# Fitting a nanobody to a TetR-family regulator

A tryptophan flanked by charged residues was the most distinctive feature of this largely helical site on a bacterial TetR-family transcriptional regulator. The binder was a 113-residue nanobody, numbered here sequentially, as is the target. All structures and effects were computed by comparing predicted interfaces, and none was measured.

Target sequence: MASGSYEITDKRILESGKKLFLKNGYERTNLRDLCRAAGVTTGAFYRHFEDKASLFTALVEEAANGLLAKFDRAEEECFDFIGAGNTEEVWRVSSETITAFIHYIYAHFEEFKLILCCSGGTKYSDYIDWLVERELRSTYRMFDLLDQKSVPYHRIAGQELHMILHAYYACLFETVLHDFSREEALDSARSLSEFFSAGWRKILRI

Starting nanobody: DVQLQASGGGSVQAGGSLRLSCVASQNIGRLFGMGWYRQVPGSQRERVALIFYRGDDYAGSVEGRFTISRDNAKNSIYLQMNNLKPEDSAVYYCRADDFDDYWGQGTQVTVSS

At the start, the nanobody's CDR3 loop lay against that tryptophan, target W130, and offered aspartates to target R134 and R137. CDR1 touched target K123, Y124 and W130, while CDR2 reached target D10 and the region from H48 to N65. Each mutant was built on the best design so far, called the template, and every swap was in the nanobody.

## 1. Y53→W + D100→E

This pair greatly lowered predicted affinity. In CDR2, Y53 had nestled against target F49, S54, T57 and A58 and hydrogen-bonded to the E50 backbone. In CDR3, D100 had formed a salt bridge with target R137. The mutant could not be placed reliably. Tryptophan may have been too bulky, but either swap could have been responsible.

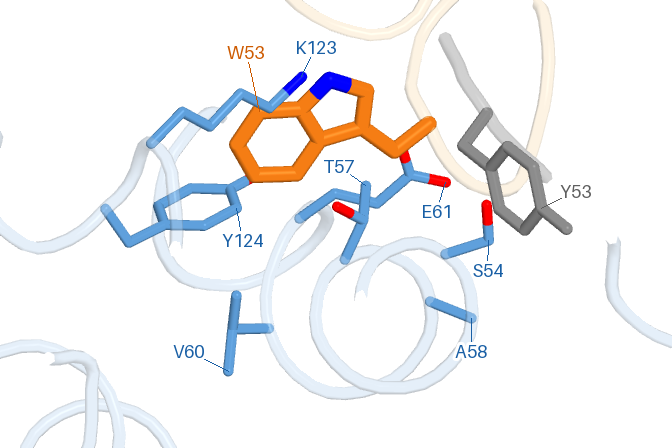
Y53→W overlaid on the template's pose near target S54, T57, A58 and E61, with the old side chain gray, the new one orange and target residues blue. These views use one predicted model apiece and draw its polar contacts as dashes; the text goes by what most predictions agree on, which may be fewer bonds.

## 2. F52→W

Built into the template, F52→W sharply loosened modelled binding. F52 in CDR2 had rested against target N65, and the mutant found no convincing docking position. Both side chains are aromatic, so the size or shape of the ring probably mattered.

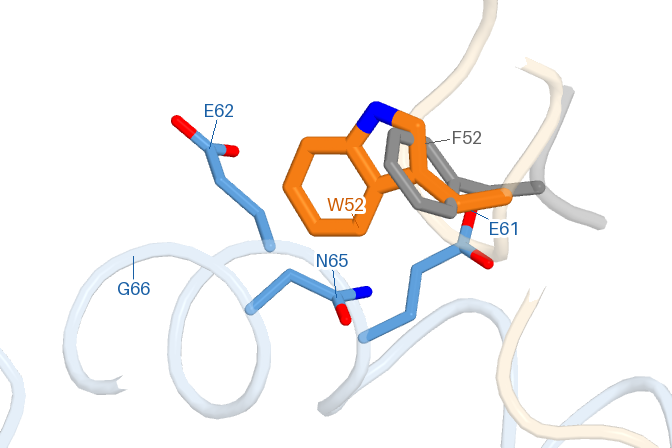
F52→W overlaid on the template's pose beside target E61, E62 and N65.

## 3. D101→G

With D101→G, the target was expected to be held far more weakly. D101 in CDR3 had made a salt bridge with target R137, and no dependable complex emerged without it. Glycine removes the charge and frees the backbone, either of which could have unsettled the loop.

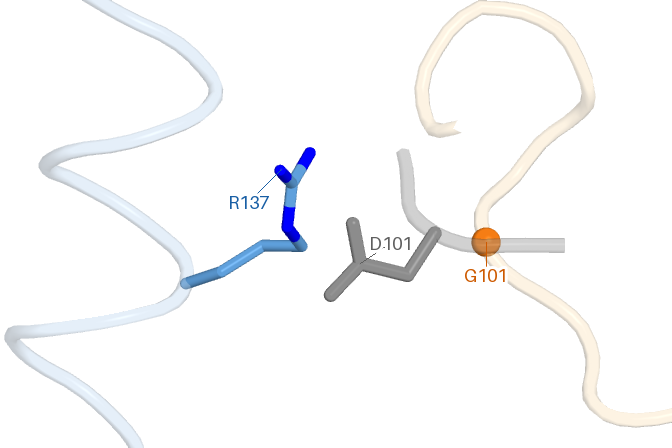
D101→G overlaid on the template's pose beside target R137.

## 4. Y53→K + D97→E

These swaps cut predicted affinity steeply. D97 in CDR3 had packed against and hydrogen-bonded to target W130 while pairing with R134. Glutamate carries the same charge farther out, and lysine at nanobody position 53 removed the ring beside target F49. The mutant's placement was uncertain, and the two effects could not be separated.

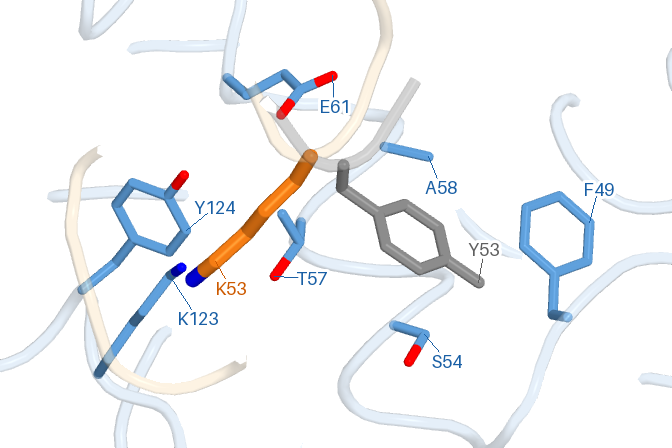
Y53→K overlaid on the template's pose among target F49, S54, T57 and A58.

## 5. G33→E + D101→E

Introduced together, these swaps greatly tightened predicted binding, and the mutant became the template. G33 in CDR1 had made no lasting contact. E33 packed against target W130 and formed a salt bridge with R134, although it also approached the like-charged D72.

In CDR3, E101 lay against target R137 without the salt bridge D101 had made. Nanobody D100 also lost its bridge to that arginine, while D97 gained one and the positive R95 came close to it. Filling the space beside target W130 and R134 with an acid plausibly explains the gain, but neither swap was tested alone.

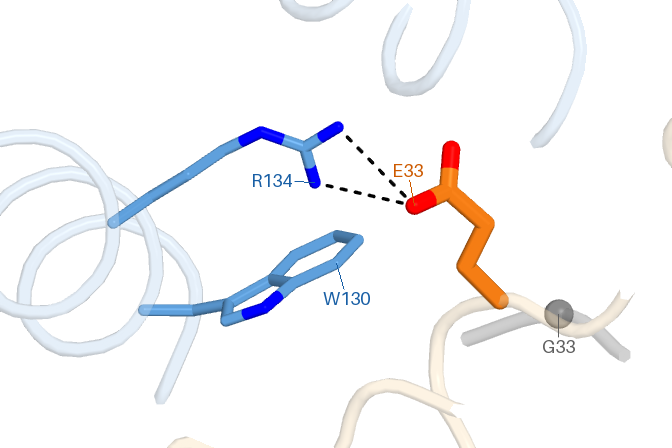
G33→E beside target W130 and R134.

## 6. Y53→H + D100→A

With this pair, the target was predicted to be held more weakly. H53 kept its backbone hydrogen bond to target E61 and its packing against T57, but lost F49, S54 and A58. A100, like D100, only grazed target R137. Elsewhere, nanobody F32 gained contact with target Y124, and nanobody D97 stopped packing against target W130. The smaller ring's poorer coverage seems the likelier cause, though it was not isolated.

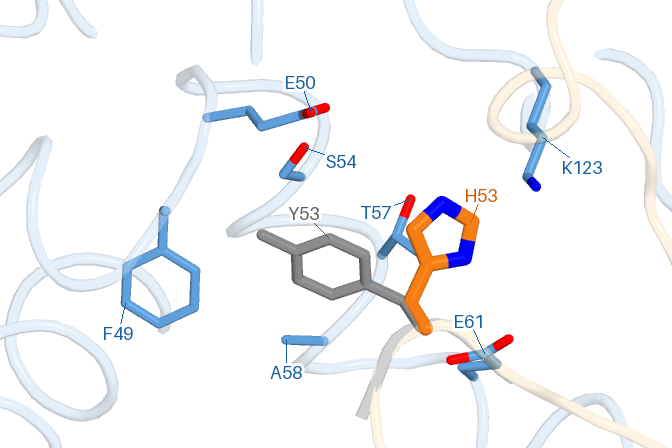
Y53→H among target F49, S54, T57, A58 and E61.

## 7. D97→T + F99→Y

These CDR3 swaps drove computed affinity far down. D97 had bridged target R134 and R137, while F99 had lain across target D126, D129, W130 and E133. Threonine removes the charge, and tyrosine adds a hydroxyl that needs room and a partner. With no trustworthy pose, either remained a possible cause.

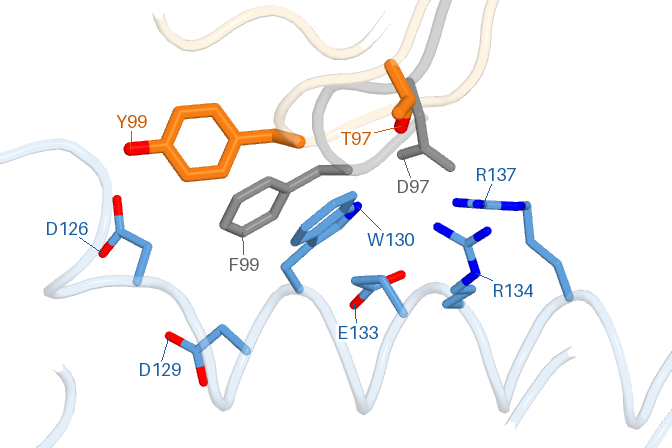
D97→T + F99→Y overlaid on the template's pose near target W130, E133, R134 and R137.

## 8. F52→H + Y53→I + F99→M

Placed in the template, this trio severely loosened predicted binding. It replaced the rings by which F52 met target E61 and N65, Y53 met the patch around target T57, and F99 met target W130. No clear binding arrangement resulted, and the loss could not be assigned to any one swap.

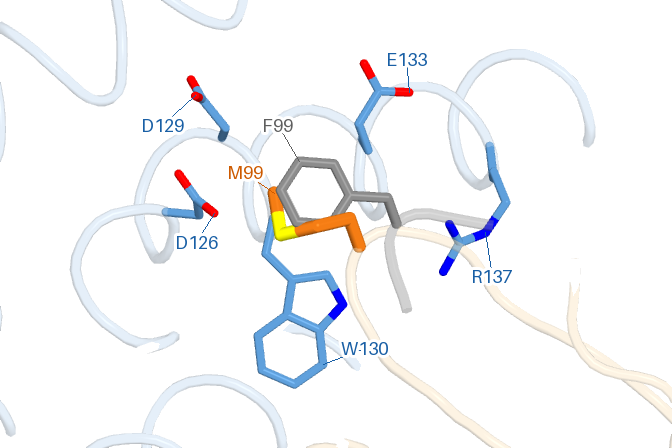
F99→M overlaid on the template's pose near target D129, W130 and E133.

## 9. Y53→N + F99→I

A nanobody carrying these swaps was expected to hold the target much more weakly. Small, polar asparagine offers little of the surface Y53 had laid against target F49 and A58. Isoleucine branches near the backbone and may have fitted poorly where F99 had met target W130. The complex was too uncertain to confirm either idea.

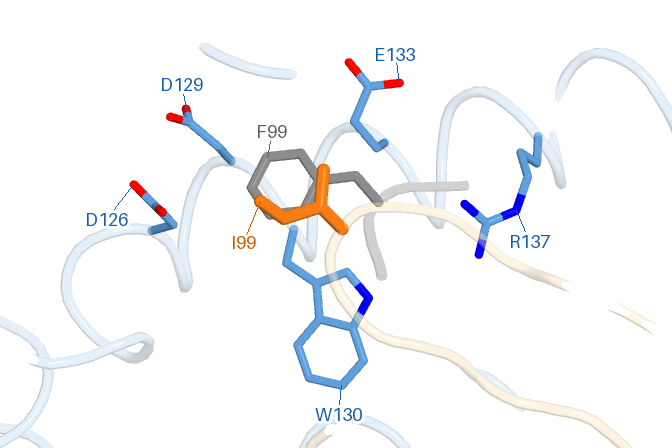
F99→I overlaid on the template's pose near target D126, D129 and W130.

## 10. E101→Y

This single swap lowered predicted affinity by a wide margin. E101 had leaned on target R137, whereas Y101 hydrogen-bonded to target R134. Nanobody R95 also ceased to sit near the like-charged target R137. Those apparent gains were not enough, which suggests that negative charge at position 101 suited this arginine-rich patch even without a direct salt bridge.

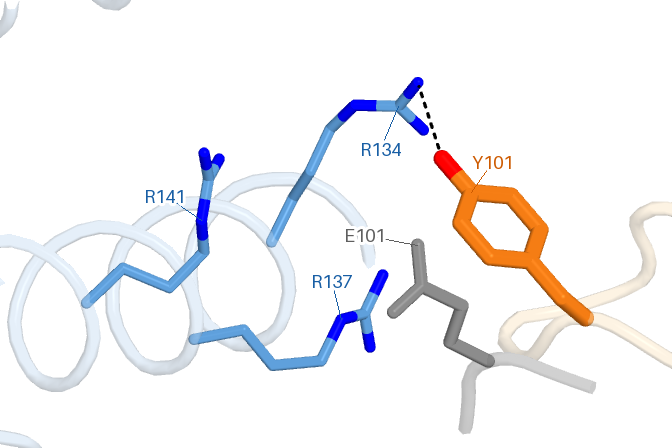
E101→Y beside target R134, R137 and R141.

## 11. F32→I + Y53→F + F99→M

Engineered into the template, these swaps left modelled binding far looser. F32 in CDR1 had touched target K123 and W130, and F99 had shared that tryptophan. Both became non-aromatic, while position 53 kept its ring but lost its hydroxyl. No reliable pose was found, so the contacts could not show which change mattered.

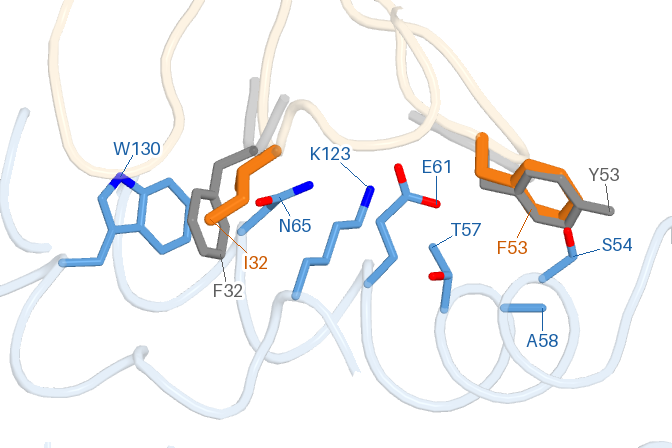
F32→I + Y53→F near target S54, T57, E61, K123 and W130.

## 12. D100→G + E101→Q

With both acids gone, the predicted hold on the target was far weaker. D100 had only brushed target R137, while E101 had packed against it. The mutant had no well-defined placement. Glutamine is close to glutamate in shape but uncharged, so the result fitted a need for acid at nanobody position 101, although the glycine could also have contributed.

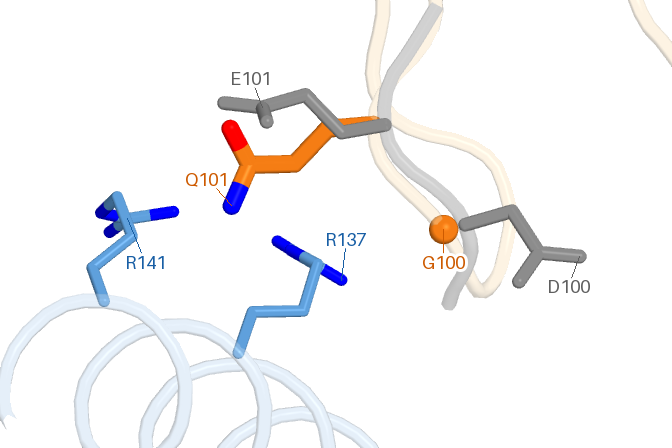
D100→G + E101→Q overlaid on the template's pose beside target R137 and R141.

## 13. F99→M

On its own, F99→M raised predicted affinity and was carried into the template. M99 kept the packing against target D129 and W130 and the backbone hydrogen bond to R137, but let go of D126 and E133. Nanobody D98 gained a backbone hydrogen bond to target W130, nanobody F32 reached target Y124, and nanobody R54 lost touch with target A58.

Flexible methionine may have let the loop settle better around the tryptophan. The same swap had appeared in mutants 8 and 11, whose losses therefore probably arose from the accompanying swaps or the combinations.

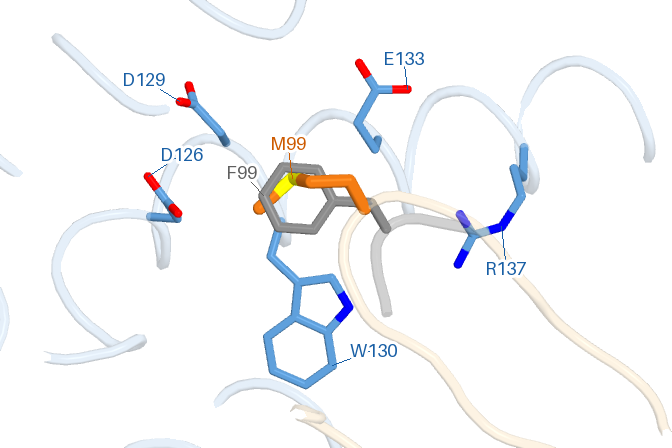
F99→M among target D126, D129, W130, E133 and R137.

## 14. G29→S + L31→F + Y53→P

Added to the new template, these swaps greatly loosened computed binding. G29 and L31 in CDR1 had hydrogen-bonded to target K123 through their backbones, as Y53 had to target E61. Proline removes the aromatic ring and constrains the backbone, making it a natural suspect, but no credible pose was available to separate the effects.

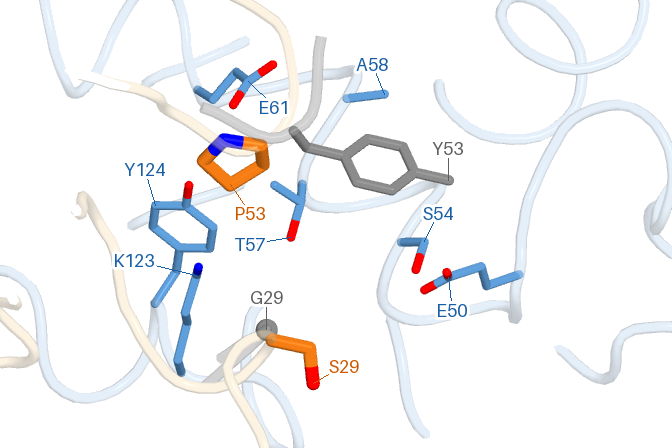
G29→S + Y53→P overlaid on the template's pose near target E50, T57, E61 and K123.

## 15. F52→R

With F52→R, the target was expected to be held far less tightly. F52 had packed against target N65, and the mutant lacked a settled position despite the nearby target acids E61 and D72. Together with the tryptophan result, this suggested that the spot preferred a compact nonpolar ring.

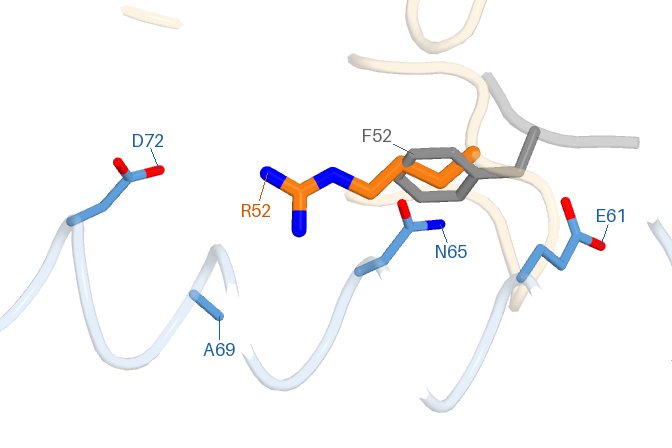
F52→R overlaid on the template's pose beside target E61, N65, A69 and D72.

## 16. G29→N + F32→I + D100→G

This combination raised predicted affinity, and all three swaps were kept. N29 retained the backbone hydrogen bond to target K123 and added a hydrogen bond to E50. I32 touched only target W130, whereas F32 had also reached K123, Y124 and D126. G100 skimmed target E133 and R137, remaining as peripheral as D100.

Nanobody D97 and D98 lost their hydrogen bonds to target W130, and D97 came near the like-charged target E133. The new bond to target E50 may have helped, but these mixed changes neither fully explain the gain nor single out a swap.

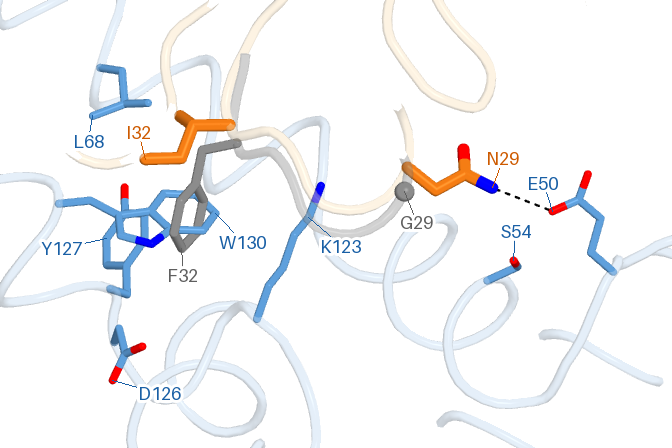
G29→N + F32→I near target E50, K123, D126 and W130.

## What this target wants from a binder

The best design was mutant 16, which carried G29→N + F32→I + G33→E + F99→M + D100→G + D101→E. It was predicted to bind far better than the starting nanobody, with a confidently modelled interface.

Final nanobody: DVQLQASGGGSVQAGGSLRLSCVASQNINRLIEMGWYRQVPGSQRERVALIFYRGDDYAGSVEGRFTISRDNAKNSIYLQMNNLKPEDSAVYYCRADDMGEYWGQGTQVTVSS

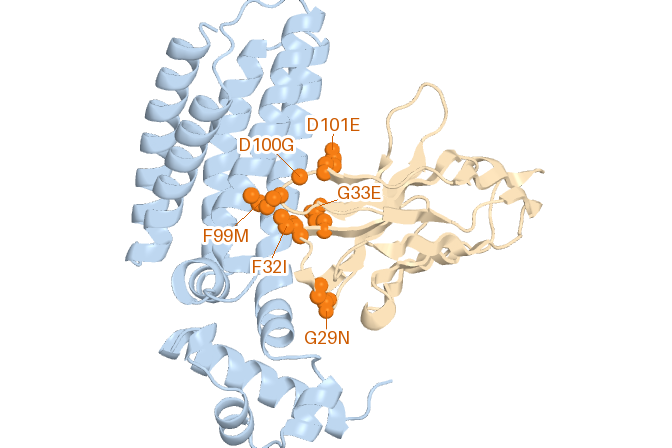
The final complex, with the target pale blue, the nanobody pale orange and the side chains that differ from the start as orange spheres.

The predictions favored leaving CDR2 intact: F52 against target N65, Y53 across target F49, S54, T57 and A58, and R54, which was never varied, paired with target D10. Every mutant that replaced Y53 fared worse, although each carried other swaps too.

Around target W130, they favored methionine at nanobody position 99 and accepted isoleucine at 32. Facing target R134 and R137, they favored the nanobody acids E33, D97 and E101. CDR1 held target K123 through its backbone, with N29 also reaching target E50, while nanobody position 100 could do without a side chain in the final combination.

The predictions argued most directly against tryptophan or arginine at nanobody position 52, and against trading the acid at 101 for glycine or tyrosine. Replacing nanobody D97 also looked risky, though that evidence came only from paired swaps.